A binder has to offer a protein's surface something better than the water it displaces. That is tricky at a site like this one, where charged and oily side chains sit together on helices and loops: covering one kind risks stripping water from the other. The target is an antibiotic biosynthesis monooxygenase from Eubacteriales, and its partner is a 63-residue minibinder.

Target sequence: MIVTIAKQVIRSEFLDTYHALAKELAEASRAEPGCVGYRSVQSEEDSRVHLFIECWKDQNAIDFHVATEHFTRIVPQFSAMFEDEEVVKRYRVCT

Starting binder: SKEERVEALKDLLEEIKEEGIKDEVDESLVDFVEENIEDFTEDQLEEARKVMSKIMEAVKAEQ

Predicted complex (target, then binder):
């Protein structure tokens, strides 16, 4: 199992639009084969800071995810909303 | 029905393979769906169908 954590700092003027798109992305992604979990979370300390917390069965599930209609339509829209460069990290589940 | 969705998706997978897959990632995705199709929920079958349909369009465009 692989966990992806994508940190996105969103310009304040885009927060409502970002939340709507992030909700749609998460709901559609949870229906994918090989998606174990997919959540968008917002920092309690800085409302602009968000994480996508994603859990995938394997690399094939991740490759499937990036091929979906919802990924290819929604994810490219996020970059215009970023305050800072996105940081993406991946972790192997060890427990 | 779920059984009808499974059979339709299996037919689509066969059509993609008959057309010939050149992209290695696309080939791996077809294999992934084929290996796991019996364990998919109805929602997962629908998402797999969408992705396989996109691959089929790409494979035909390469002809």
């Amino acid at each position: 199992m692989i966990v992806t954590i994508a940190k996105q700092v969103i310009r304040s003027e885009f927060l409502d639009t970002y939340h709507a798109l992030a909700k749609e992305l998460a709901e559609a992604s949870r229906a994918e084969p090989g998606c174990v979990g997919y959540r968008s979370v917002q920092s309690e300390e800085d409302s602009r800071v968000h994480l996508f917390i994603e859990c995938w069965k394997d690399q094939n599930a991740i490759d499937f995810h990036v091929a979906t209609e919802h990924f290819t339509r929604i994810v490219p829209q996020f970059s215009a909303m970023f305050e800072d460069e996105e940081v993406v990290k991946r972790y192997r589940v060890c427990t | 029905s779920k059984e009808e969705r499974v059979e339709a998706l299996k037919d689509l997978l066969e059509e993609i393979k008959e057309e010939g897959i050149k992209d290695e990632v696309d080939e791996s995705l077809v294999d992934f769906v084929e290996e796991n199709i019996e364990d998919f929920t109805e929602d997962q079958l629908e998402e797999a169908r969408k992705v396989m349909s996109k691959i089929m369009e790409a494979v035909k465009a390469e002809q």

All structures and binding effects here are computed, not measured. Each candidate makes two binder mutations in the incumbent, the best design so far.

## D43V and V51W

Do D43V and V51W, both in helix 3, weaken or strengthen the grip? They are predicted to weaken it, so the starting design stays. Neither version settles into a reliable position on the target, which leaves no contacts to explain the difference.

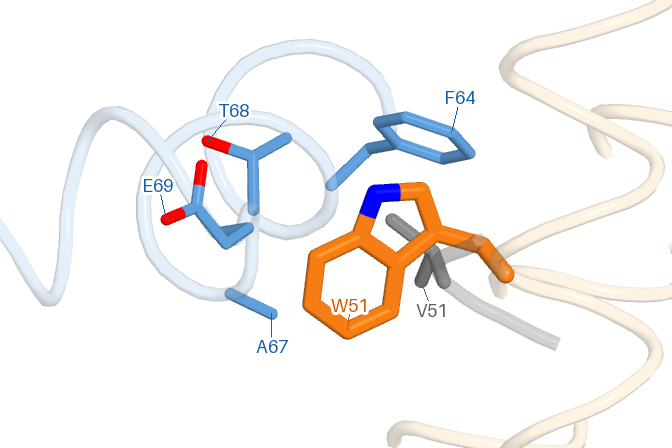
V51W near target F64, A67, T68 and E69, with the old side chain gray, the new one orange and target residues blue. Here and below, any dashes link polar atoms that lie close in one sampled model; only those that persist from model to model count as bonds in the text.

## F32Y and E47Q

Do F32Y in helix 2 and E47Q in helix 3 make a better, worse or equivalent binder? A far better one in the model, and the new incumbent. A definite interface appears, with binder Y32 against target N60 and F64, and binder Q47 against target E32 and F64. Removing a negative charge beside that glutamate plausibly helps, though the added hydroxyl could matter too.

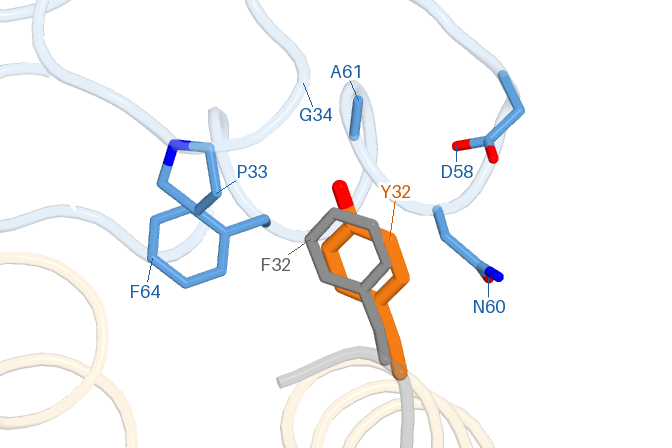
F32Y with target P33, N60, A61 and F64.

## V25K and A58K

Do V25K and A58K help, hurt or do nothing? They help predicted binding, and both are kept. In helix 2, valine's simple contact with target D63 becomes a lysine salt bridge. Binder Y32 also gains target A61, and binder V33 gains target F64. Binder K58, in helix 3, has no lasting contact, making the charge pair the likelier cause.

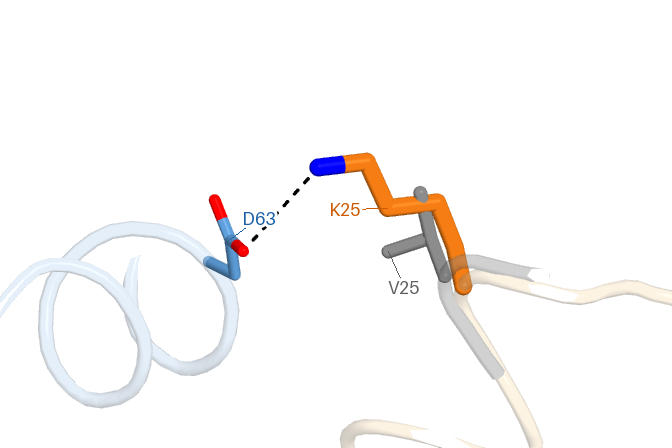
V25K beside target D63.

## Y32F and A48L

How do Y32F and A48L change binding? They erode it severely in the prediction, and the binder loses its defined placement. Binder Y32 hydrogen-bonds to the backbone of target P33, which phenylalanine's side chain cannot do. Binder A48, in helix 3, rests on target F64, where leucine may be too big.

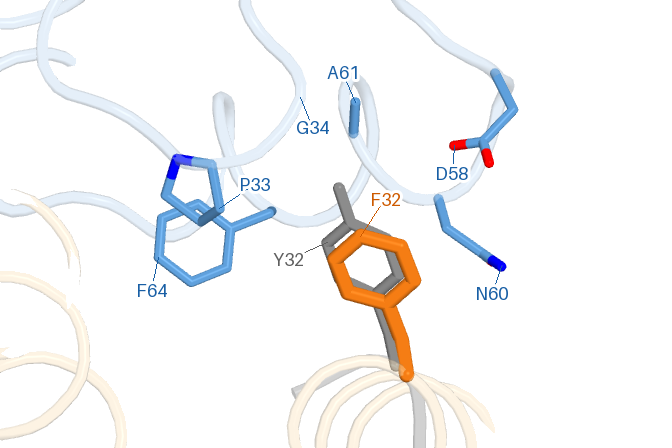
Y32F overlaid on the incumbent's pose, near target P33, N60, A61 and F64.

## L29W and V51Y

Is the grip tighter or looser with L29W and V51Y? Much looser, as computed, with no dependable binding position. In the incumbent, L29 of helix 2 lies against target D63 and F64, while binder V51 meets target F64, A67 and T68. Large aromatic rings may overfill these spaces.

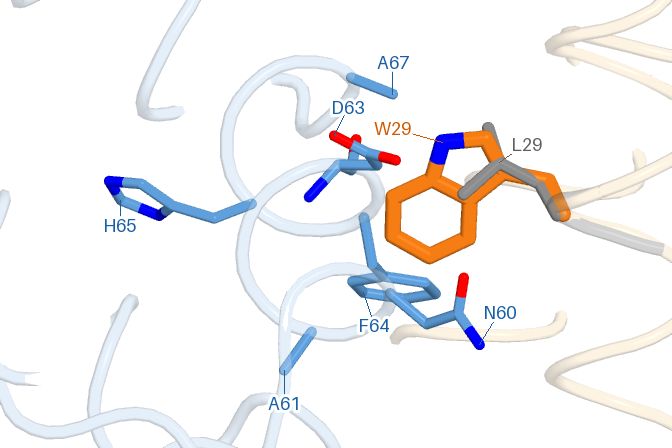
L29W laid onto the incumbent's pose, with target N60, D63, F64 and A67.

## D43E and Q44E

Is the binder better, worse or the same with D43E and Q44E in helix 3? It is predicted to be better and becomes the incumbent. Binder position 43 still only grazes target A31, while position 44 keeps target P33 and loses target E32. These contacts do not explain the gain.

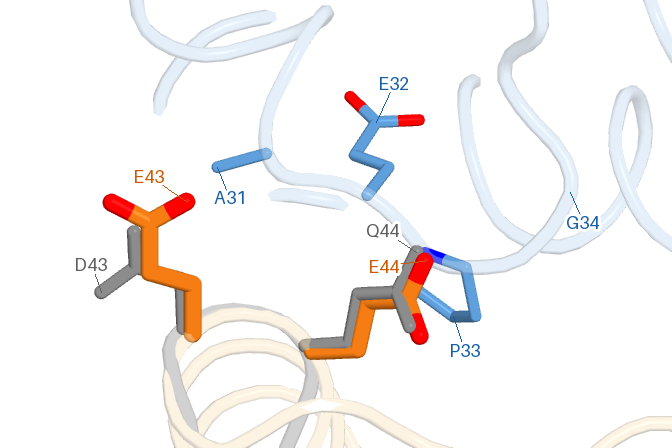
D43E and Q44E beside target A31, E32, P33 and G34.

## Y32L and E44D

Are Y32L and E44D helpful, harmful or neutral? Very harmful to modelled binding, and no clear interface remains. Leucine lacks both the hydroxyl for bonding to target P33 and the ring that lies against target N60, A61 and F64. The shorter aspartate may also fall short of target P33, which binder E44 touches.

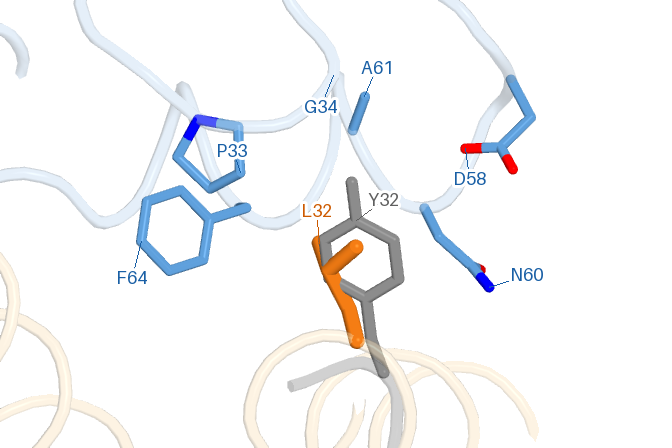
Y32L with target P33, N60, A61 and F64.

## E44Q and K54G

What do E44Q and K54G do to binding? They boost it in the model, and both carry forward. Restored binder Q44 keeps target P33, regains target E32 and hydrogen-bonds to the backbone of target A31. Further along helix 3, glycine gives up only lysine's glancing contacts with target A67 and T72.

Binder Q47 trades contact with target A31 for a hydrogen bond to the backbone of target A28, while binder E43 and K50 settle against target A31 and E69, respectively. The helix may be seated differently, but neither mutation can take sole credit.

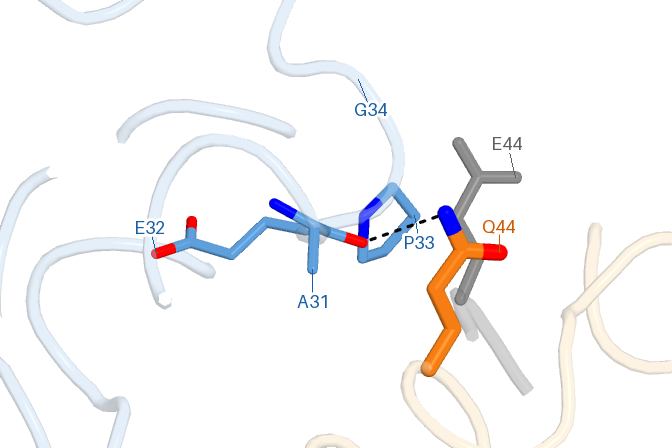
E44Q beside target A31, E32, P33 and G34.

## E43R and A48Q

Do E43R and A48Q strengthen or weaken the hold? The predicted hold is far weaker, and the binder's position becomes uncertain. Arginine reverses the charge next to target A31, and glutamine puts a longer, polar group where alanine meets target F64. Either could be responsible.

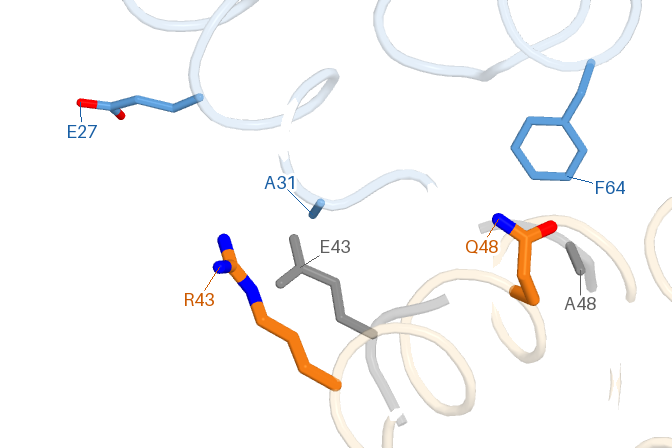
E43R and A48Q with target E27, A31 and F64.

## L29D and V51I

Do L29D and V51I yield a better, worse or equal binder? A far worse one by computation, with no settled placement. Aspartate replaces leucine's oily contact with target D63 and F64, and probably repels the former. Isoleucine adds just one carbon beside target F64, A67 and T68, and its own effect is unknown.

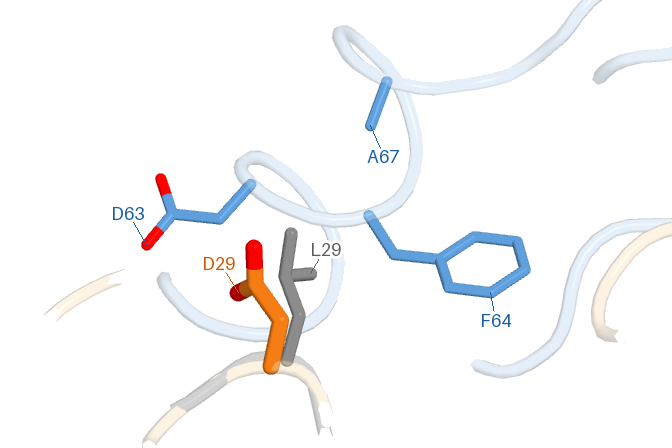
L29D superimposed on the incumbent's pose, near target D63, F64 and A67.

## Y32F and Q47E

Do Y32F and Q47E help, hurt or make no difference? They hurt predicted binding badly, although the binder stays docked. Both new side chains still touch target F64, but the hydrogen bonds to the target backbone at P33 and A28 vanish. So do binder Q44's bond to target A31 and binder K50's contact with target E69. A new hydrogen bond from binder N36 to target K57 apparently cannot compensate.

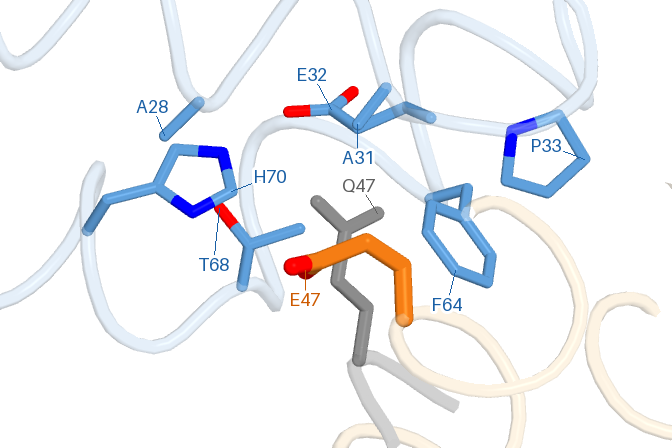
Q47E among target A28, A31, E32, F64 and H70.

## Q47M and A48M

How does binding respond to Q47M and A48M? It erodes sharply in the model. Binder M47 keeps glutamine's contacts with target E32, F64 and H70, and binder M48 reaches target P33 as well as F64. Yet the hydrogen bonds to target A28 and P33 are lost, along with packing by binder V33 and E43. Oily bulk seems a poor substitute for well-placed polar groups.

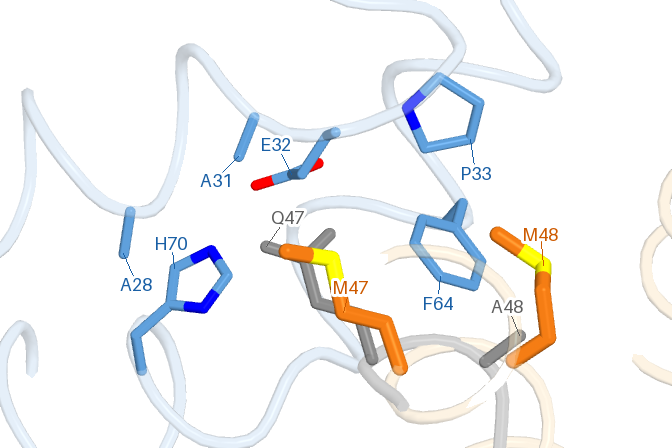
Q47M and A48M with target A28, E32, P33, F64 and H70.

## K25E and A48M

Do K25E and A48M loosen or tighten the grip? They are expected to loosen it greatly, leaving no trustworthy binding geometry. Glutamate swaps the salt bridge to target D63 for likely repulsion, while methionine may crowd alanine's spot on target F64.

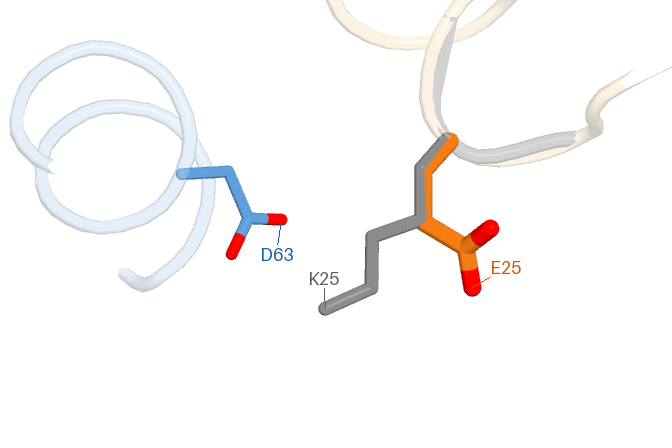
K25E overlaid on the incumbent's pose, beside target D63.

## F40V and V51M

Is a candidate with F40V and V51M better, worse or equivalent? Far worse, the prediction says, and without a clear docking position. Binder F40 reaches from a loop to target P33, a contact valine may be too short to keep. Flexible methionine may also fit target F64, A67 and T68 less neatly than binder V51.

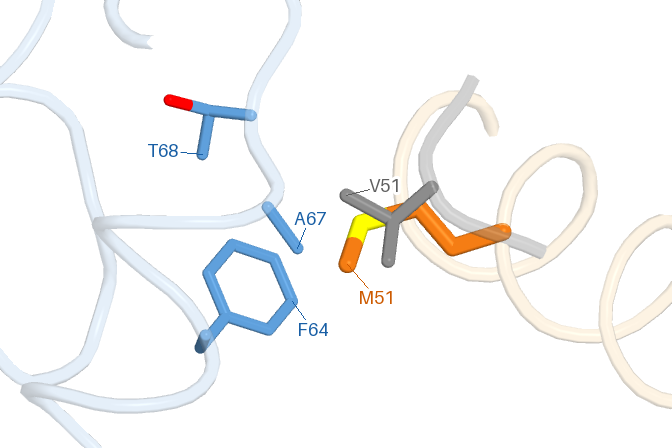
V51M with target F64, A67 and T68.

## E43F and A48I

Are E43F and A48I a help, a hindrance or neither? A major hindrance to computed binding, with no convincing interface left. A ring replaces the glutamate touching target A31, and branched isoleucine replaces the alanine on target F64. Every candidate enlarging that alanine has fared badly, suggesting tight space, though each carries a second mutation.

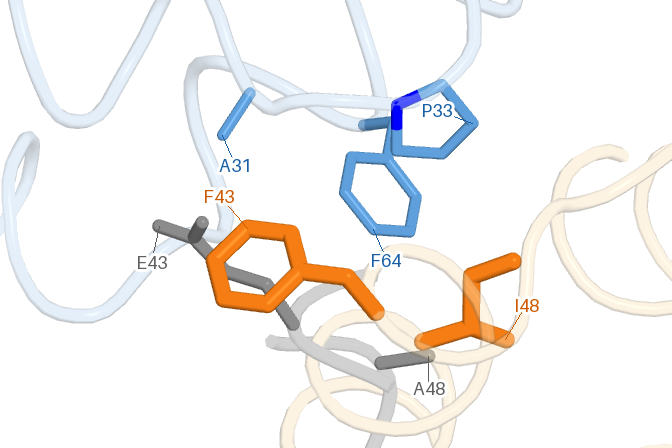
E43F and A48I near target A31, P33 and F64.

## E43L and K50H

What happens to binding with E43L and K50H? It is predicted to stay about the same, so the incumbent remains. Leucine touches target A31 as glutamate does, and histidine keeps target E69 while adding target T68. Neither original charge looks essential, unless the two effects cancel.

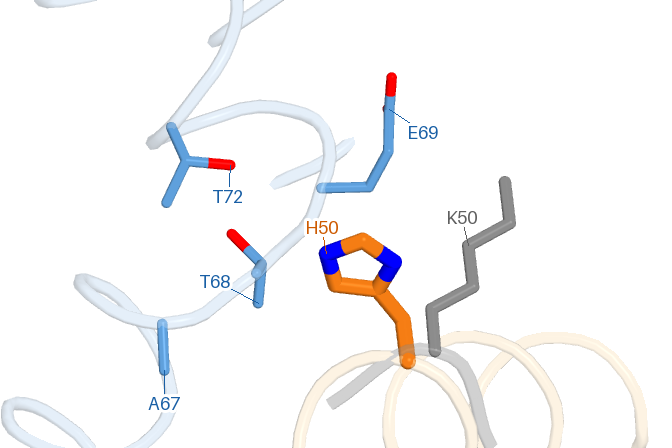
K50H with target A67, T68, E69 and T72.

## What this target wants

The best design overall carries V25K, F32Y, D43E, E47Q, K54G and A58K, and is predicted to bind far better than the start.

Its sequence: SKEERVEALKDLLEEIKEEGIKDEKDESLVDYVEENIEDFTEEQLEQARKVMSGIMEKVKAEQ

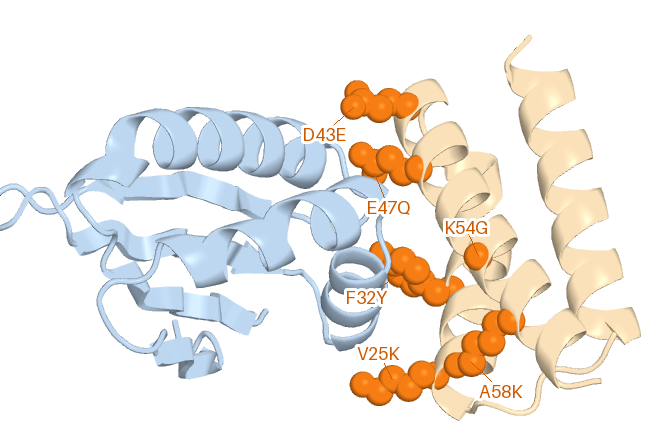
The final complex, with the target pale blue, the binder pale orange and side chains that differ from the start as orange spheres.

The predictions favor a close hydrophobic fit around target F64, built from binder L29, Y32, V33, A48 and V51, with binder F40 covering target P33. They also favor side chains that hydrogen-bond to the target backbone: tyrosine at binder position 32 and glutamines at 44 and 47, reaching target P33, A31 and A28, respectively. Lysine at binder position 25 complements target D63, while binder positions 43 and 50 appear more forgiving.

Because the mutations come in pairs, rules for single positions remain inferences. Still, the predictions argue against enlarging binder A48 or V51, removing the hydroxyl of binder Y32, or putting acids at binder positions 25, 29 and 47, which already face acids on the target.